# Side-chain requirements of a minibinder against a *Hoeflea olei* surface antigen domain

The target is a surface antigen domain-containing protein from *Hoeflea olei*, and the sequence used may represent a single domain of it.

Target sequence: MSALTIDDSTTGAITPLSADSEIQSDSTVIRDLVGALGQAGMAEPQPWSNTLTGSAGVIGGVTAVADGARACRQFRTTRHSYDGVGMFEGRVCQRPDGGWDLLNFDRIGA

The starting design is a 93-residue minibinder: MSEAKKLLLEAEELSSKIYKIYKKNKKFSKEIKEEFRSLNREFAKFLRENIKIIFGGVKSEDEKKIIKELKKLEKKYRKFLKKVKKIAKKLKQ

In silico complex, binder last:
């Protein structure tokens, strides 16, 4: 996992949010969207945007998977941010109360 | 909208290549760093404004405008990629 950024003491550019905080914010938007998808939506590209961070992307390749007793969904998404464009992958799993946990959100190499 | 999706993928790939160079070279000037961030913000804004049209499957009179903007973004990223490659080469000398 290497989506996290370390502090970058950039004296010429003042960043209101750390890259970590922006990724966490974006991951919340993505988690909620993936969790809310019906079967038809899982087969379709799903656009997302986050006005807090200015990020946007397209979720694709959402598949149902089992993780023990939990209903889970594996996904990939592009993510456009001030850092550039990356491809991220993750997994959300349903809690007993009906909510969704994001288990990971990692940049993938290609 | 097939052409627009292809151009989007091309622009995304260019940004990813630049990101990899940028990530490896923390010694880029503040001007270069801000130029990359400014271009990325422009691309993200374009995507936020047009993503539903591009991926919505609906014919749109905006397709020509979207393609024009994507070609423009691609050119900007391609020029910037050449610039950062030259700078990175000099930093190794």
């Amino acid at each position: 996992m290497s989506a996290l950024t370390i502090d970058d003491s950039t004296t010429g550019a003042i960043t209101p949010l750390s890259a970590d905080s922006e990724i966490q914010s974006d991951s919340t938007v993505i988690r909620d969207l993936v969790g809310a998808l019906g079967q038809a939506g899982m087969a379709e590209p799903q656009p997302w945007s986050n006005t807090l961070t200015g990020s946007a992307g397209v979720i694709g390749g959402v598949t149902a998977v089992a993780d023990g007793a939990r209903a889970c969904r594996q996904f990939r998404t592009t993510r456009h941010s001030y850092d550039g464009v990356g491809m991220f992958e993750g997994r959300v799993c349903q809690r007993p109360d009906g909510g969704w946990d994001l288990l990971n959100f990692d940049r993938i190499g290609a | 909208m097939s052409e627009a999706k292809k151009l989007l993928l091309e622009a995304e790939e260019l940004s990813s290549k630049i990101y990899k160079i940028y990530k490896k070279n923390k010694k880029f000037s503040k001007e270069i760093k801000e130029e990359f961030r400014s271009l990325n913000r422009e691309f993200a804004k374009f995507l936020r404004e047009n993503i539903k049209i591009i991926f919505g499957g609906v014919k749109s009179e905006d397709e020509k405008k979207i393609i024009k903007e994507l070609k423009k973004l691609e050119k900007k990223y391609r020029k910037f990629l050449k610039k950062v490659k030259k700078i990175a080469k000099k930093l190794k000398q």

The site consists of β-strands and adjoining loops. The binder's first helix meets target His80, Val85 and Arg107, while its second runs from target Tyr82 and Gly84, past His80, toward Pro47, Gly54 and Val58.

All structures and binding effects described here come from computation, not experiment. Each mutant is compared with the reference, meaning the best design so far, and substitutions always refer to the binder.

## 1. E13D/Y19W

In helix 1, Glu13 makes no lasting target contact, and Tyr19 lies against target Arg107. The pair of substitutions is predicted to be neutral, so the reference stands. Asp13 stays unengaged, the larger Trp19 reaches both Arg107 and Ala110 of the target, and binder Lys23 gains a hydrogen bond to the Ala110 backbone. These additions bring no net benefit.

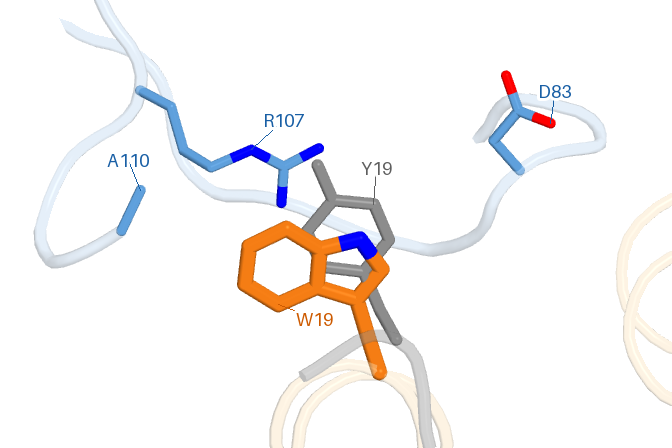
Y19W beside target Asp83, Arg107 and Ala110, with the old side chain gray, the new one orange and target residues blue. In every panel, a dashed line is a polar contact in that particular model; the discussion ignores those that don't recur across predictions.

## 2. K26V/R48Y

Lys26 is a loop residue outside the interface. Arg48, in helix 2, touches target Ser49 and Gly54 and hydrogen-bonds to the Gly54 backbone. Predicted binding is much weaker. Val26 remains unengaged, and Tyr48 trades the arginine's contacts for target Ala56. A rigid ring probably cannot reach the backbone as a flexible arginine does.

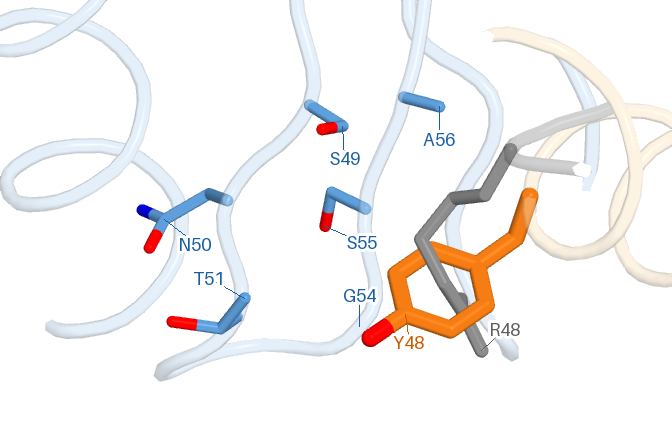
R48Y near target Ser49, Gly54 and Ala56.

## 3. L8T/E12S

In helix 1, Leu8 grazes target His80, while Glu12 hydrogen-bonds to it and rests against both His80 and Val85. The mutant underperforms severely in silico and cannot be placed reliably on the target. Shortening two neighboring side chains may leave His80 poorly covered, although their effects cannot be separated.

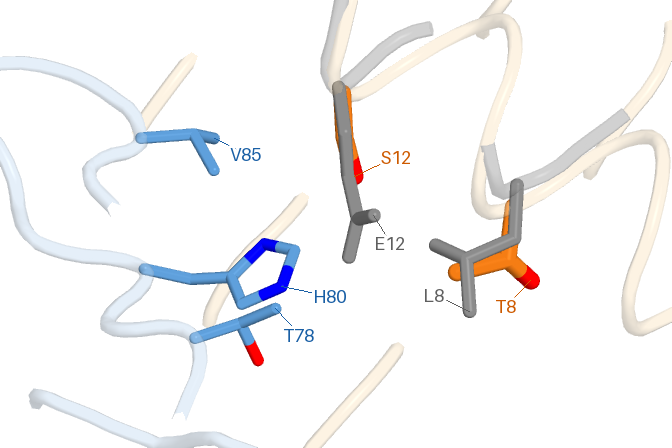
L8T/E12S with target Thr78, His80 and Val85.

## 4. F43I/R48N

Phe43, in helix 2, covers target His80 and Val85, and Arg48 holds the target's Gly54 backbone. The modelled interface deteriorates sharply. Ile43 only skims His80. Asn48 finds backbone hydrogen bonds at target Asn50 and Ser55, but binder Ser15 and Asn40 lose theirs, and Tyr19 leaves target Arg107. Such distant losses suggest that the shorter side chains disturb the seating of both helices.

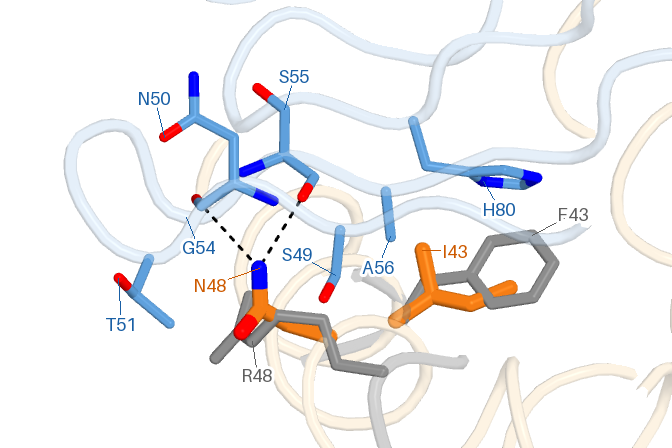
F43I/R48N among target Asn50, Gly54, Ser55 and His80.

## 5. K23F/R41Y

Lys23 of helix 1 has no persistent target partner, whereas Arg41 of helix 2 lies along target Tyr82. The combination is predicted to be strongly deleterious. Phe23 makes no stable contact and Tyr41 still touches Tyr82, so the contacts do not explain the decline.

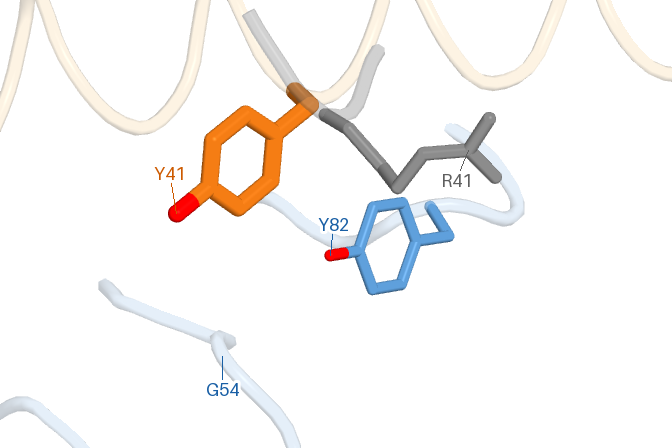
R41Y with target Gly54 and Tyr82.

## 6. Y22M/N40F

Tyr22, in helix 1, does not engage the target. Asn40, in helix 2, fits against target Tyr82 and Gly84 and hydrogen-bonds to the Tyr82 backbone. Predicted binding is far weaker, and no dependable binding orientation emerges. Phenylalanine cannot supply that hydrogen bond and may crowd the loop, making position 40 the likelier cause.

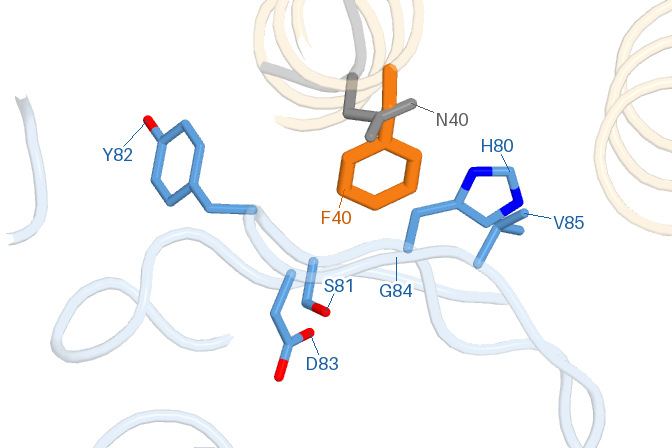
N40F against target Tyr82, Asp83, Gly84 and Val85.

## 7. R37W/N40M

Arg37 and Asn40, a turn apart in helix 2, both contact target Tyr82, with Asn40 also bonding to its backbone. This mutant underperforms by a wide margin in silico, and its placement is uncertain. A second nonpolar replacement at position 40 supports a need for the small amide, though the bulky Trp37 may contribute.

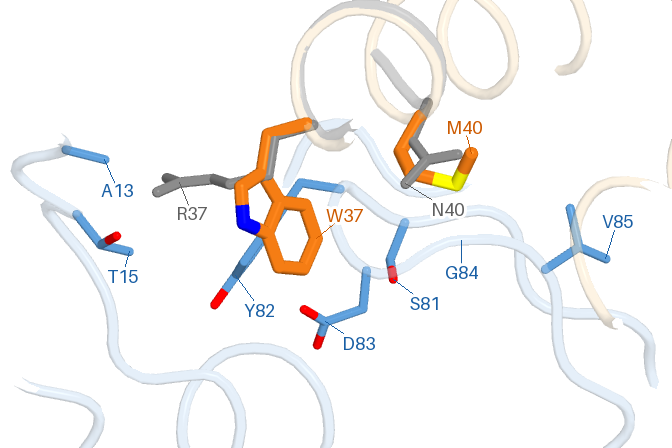
R37W/N40M laid onto the reference pose, near target Tyr82, Asp83 and Gly84.

## 8. S16M/Y19W

In helix 1, Ser16 only brushes target Val85, and Tyr19 meets target Arg107. The modelled interface improves, and this mutant becomes the reference. Met16 lies across target Val85 and Gly86, while Trp19 again spans Arg107 and Ala110. Since Y19W brought no gain alongside E13D, the added nonpolar surface of Met16 is a plausible explanation, alone or together with the tryptophan.

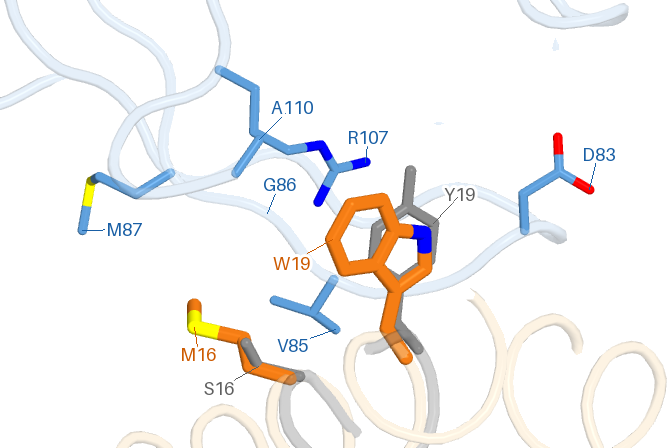
S16M/Y19W near target Val85, Gly86, Arg107 and Ala110.

## 9. S15V/R37I

Ser15, in helix 1, touches target Val85 and hydrogen-bonds to its backbone. In the current reference, Arg37 contacts target Tyr82 and forms a salt bridge with Asp83. The substitutions are predicted to be highly deleterious. Val15 still meets Val85 but lacks a hydroxyl, and Ile37 disengages. The binder shifts, bringing Glu12 to target Thr78 while Arg48 loses its backbone bond and Trp19 leaves target Arg107. The two replaced polar groups probably help fix its position.

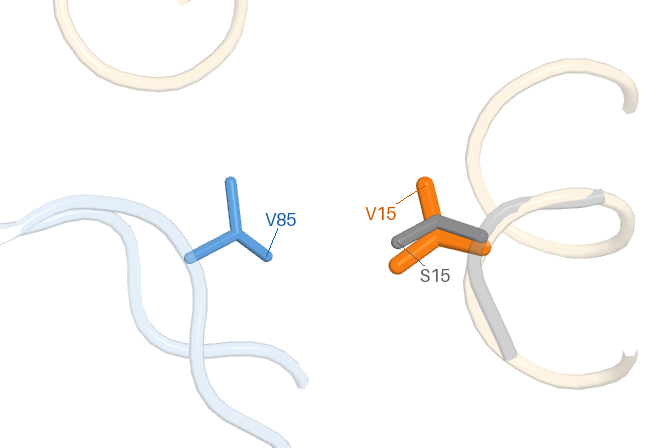
S15V beside target Val85, with the reference binder laid onto the mutant's pose.

## 10. E12K/I51T

Glu12 hydrogen-bonds to target His80, and Ile51, in helix 2, sits against target Pro47, Gly57 and Val58. Predicted binding is substantially weaker, with no well-defined complex. A long, positive lysine may fit poorly beside His80, and threonine brings a hydroxyl to a nonpolar patch. Either could be responsible.

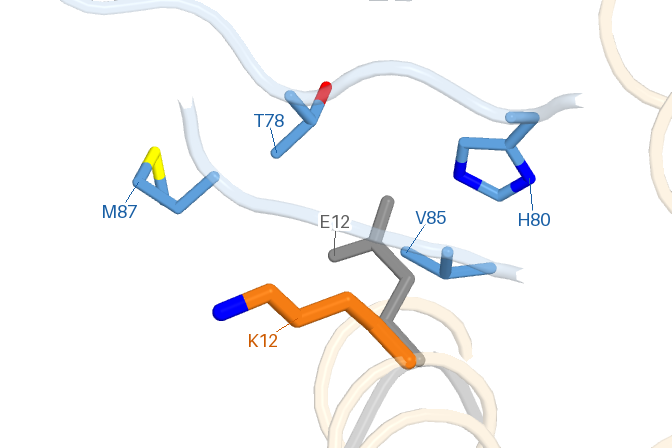
E12K laid onto the reference pose, with target Thr78, His80, Val85 and Met87.

## 11. L9K/Y22K

Neither Leu9 nor Tyr22, both in helix 1, maintains contact with the target. The mutant outperforms the reference in silico and replaces it. The lysines also stay out of the interface, although binder Phe36 now meets target Gly84. Any benefit is presumably indirect, perhaps because lysine suits the helix surface, and the contacts alone do not account for it.

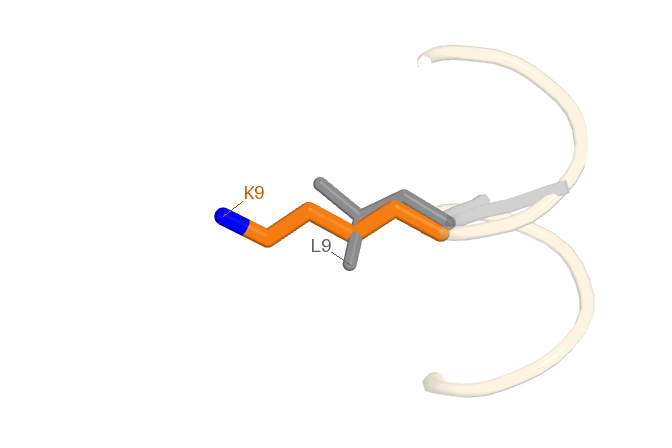
L9K, with no target residue close enough to be drawn.

## 12. E12Y/I51V

Glu12 engages target His80 and Val85, while Ile51 covers target Pro47, Gly57 and Val58. The modelled interface deteriorates markedly. Tyr12 makes only glancing contact with target Thr78, His80 and Met87, and Val51 retains just Pro47. Binder Ser15 also loses its backbone hydrogen bond, suggesting that the ring at position 12 unsettles helix 1.

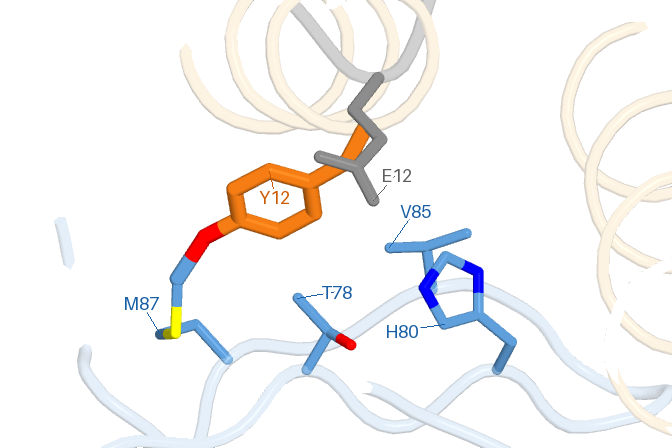
E12Y among target Thr78, His80, Val85 and Met87.

## 13. R41F/F43T

Arg41 flanks target Tyr82, and Phe43 spans target His80 and Val85. Predicted binding is considerably weaker. Phe41 keeps the Tyr82 contact, but Thr43 scarcely reaches His80, and binder Ala44 moves from Tyr82 to His80. As with isoleucine, a smaller residue at position 43 seems to leave the center underfilled. However, both mutants with a ring at position 41 also fare badly, so the cause remains open.

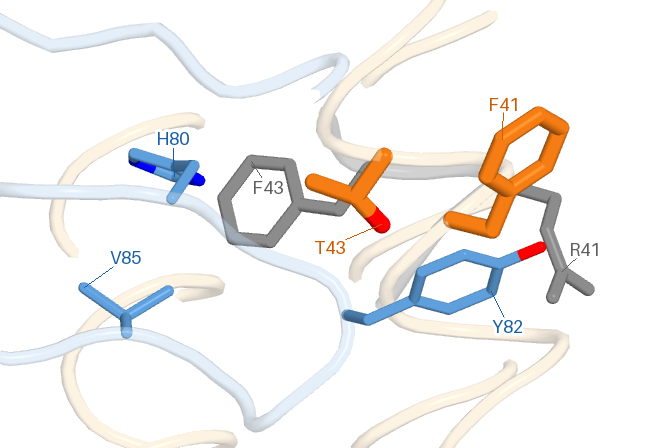
R41F/F43T with target His80, Tyr82 and Val85.

## 14. L47M/I51G

In helix 2, Leu47 contacts target Ala56 and His80, and Ile51 meets target Pro47, Gly57 and Val58. The pair is predicted to be beneficial and is carried forward in a new reference. Met47 keeps His80, while Gly51 hardly reaches the target. Binder Lys52 and Phe55 now meet target Pro47, and Ala44 gains His80. Removing a side chain may let the helix settle closer, aided by the flexible methionine. This makes lost bulk at position 51 a doubtful explanation for the earlier threonine and valine results.

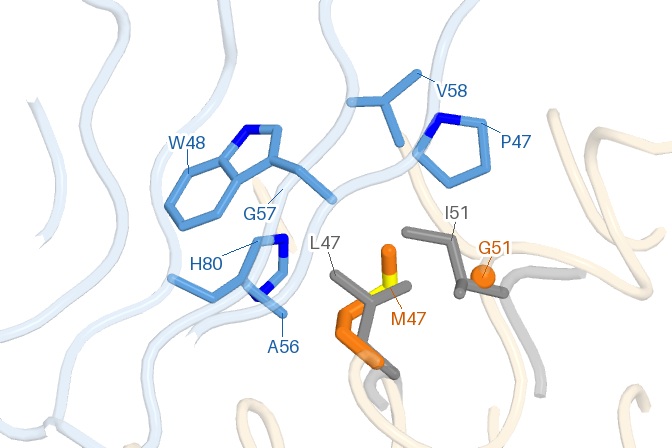
L47M/I51G facing target Pro47, Ala56, Gly57, Val58 and His80.

## 15. A44S/M47F

Ala44, in helix 2, touches target His80 and Tyr82, and Met47 adjoins the same histidine. The mutant underperforms in silico. Ser44 hydrogen-bonds to the target's Gly54 backbone but gives up His80, while Phe47 extends over target Ala56, Gly57, Val58 and His80. Despite these new contacts, the added bulk or polarity may spoil a close fit.

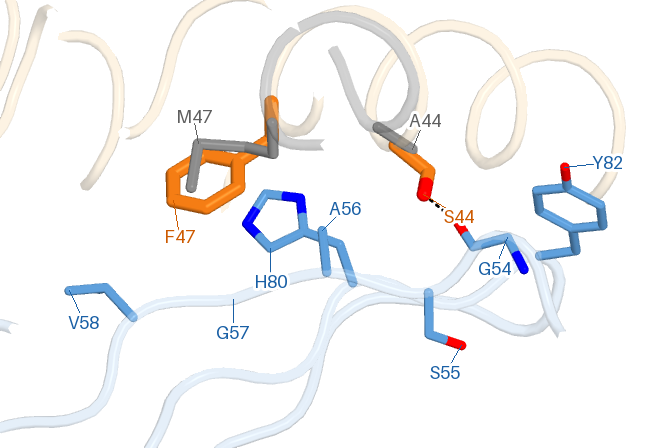
A44S/M47F near target Gly54, Ala56, Val58, His80 and Tyr82.

## 16. K20Y/R41I

Lys20, in helix 1, reaches target Ala110, and Arg41 rests on target Tyr82. Predicted binding is essentially unchanged, and the reference is retained. Tyr20 loses its target contact, whereas Ile41 preserves the one with Tyr82. Position 41 therefore seems not to require a charge, and an aliphatic surface may suffice.

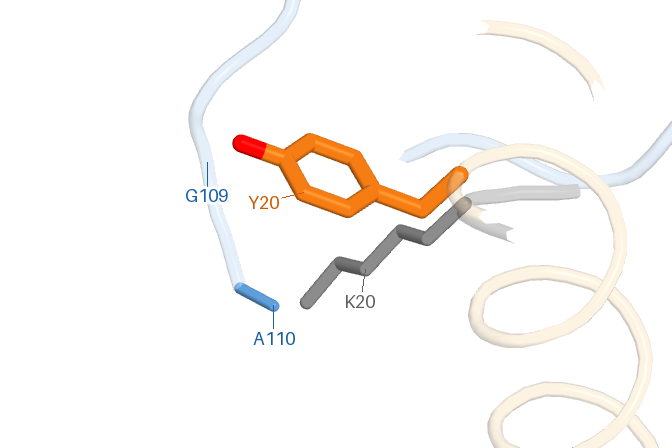
K20Y near target Gly109 and Ala110.

## 17. E12N/K52E

Glu12 hydrogen-bonds to target His80 and touches Val85, while Lys52, in helix 2, lies against target Pro47. The substitutions are predicted to be neutral and are not carried forward. Asn12 keeps only Val85, and Glu52 still meets Pro47 despite the reversed charge. The His80 hydrogen bond thus appears dispensable in this background, so the earlier declines involving position 12 may reflect side-chain shape or the accompanying substitutions.

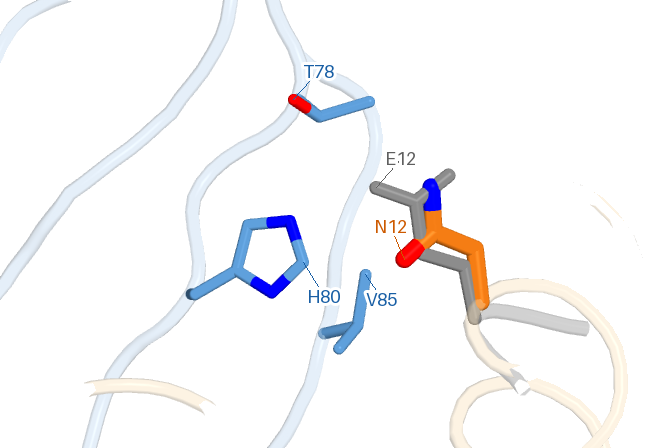
E12N with target Thr78, His80 and Val85.

## The resulting design and what the predictions favor

The best design is mutant 14, which carries L9K/S16M/Y19W/Y22K/L47M/I51G. Its interface is modelled with confidence, and it far outperforms the starting design in silico.

Final sequence: MSEAKKLLKEAEELSMKIWKIKKKNKKFSKEIKEEFRSLNREFAKFMRENGKIIFGGVKSEDEKKIIKELKKLEKKYRKFLKKVKKIAKKLKQ

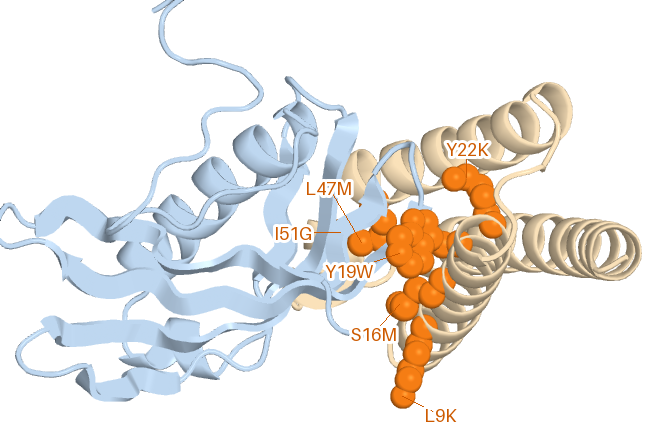
The complete final complex, with the target pale blue, the binder pale orange and side chains that differ from the start as orange spheres.

Because substitutions came in pairs, preferences at single positions remain inferences. The predictions favor a largely nonpolar center over target His80 and Val85, built from binder Phe43, a small Ala44 and flexible methionines at 16 and 47. Around it, they favor polar side chains that reach the target backbone: Ser15 to Val85, Asn40 to Tyr82 and Arg48 to Gly54. Binder Arg37 adds a salt bridge to target Asp83.

At the edges, an aromatic residue at position 19 suits target Arg107, and glycine at 51, paired with Met47, accompanies wider contact between binder Phe55 and the target's Pro45, Pro47 and Val58. Position 12 accepts glutamate or asparagine, 41 arginine or isoleucine, and 52 either charge. Lysines at 9 and 22 are favored together without touching the target.

The predictions argue against shrinking Phe43, replacing the backbone-binding residues with nonpolar or aromatic ones, introducing rings at 12, 41 or 47, and placing serine or lysine at 12. On this surface, a close fit that preserves the backbone hydrogen bonds appears to matter more than extra contacts.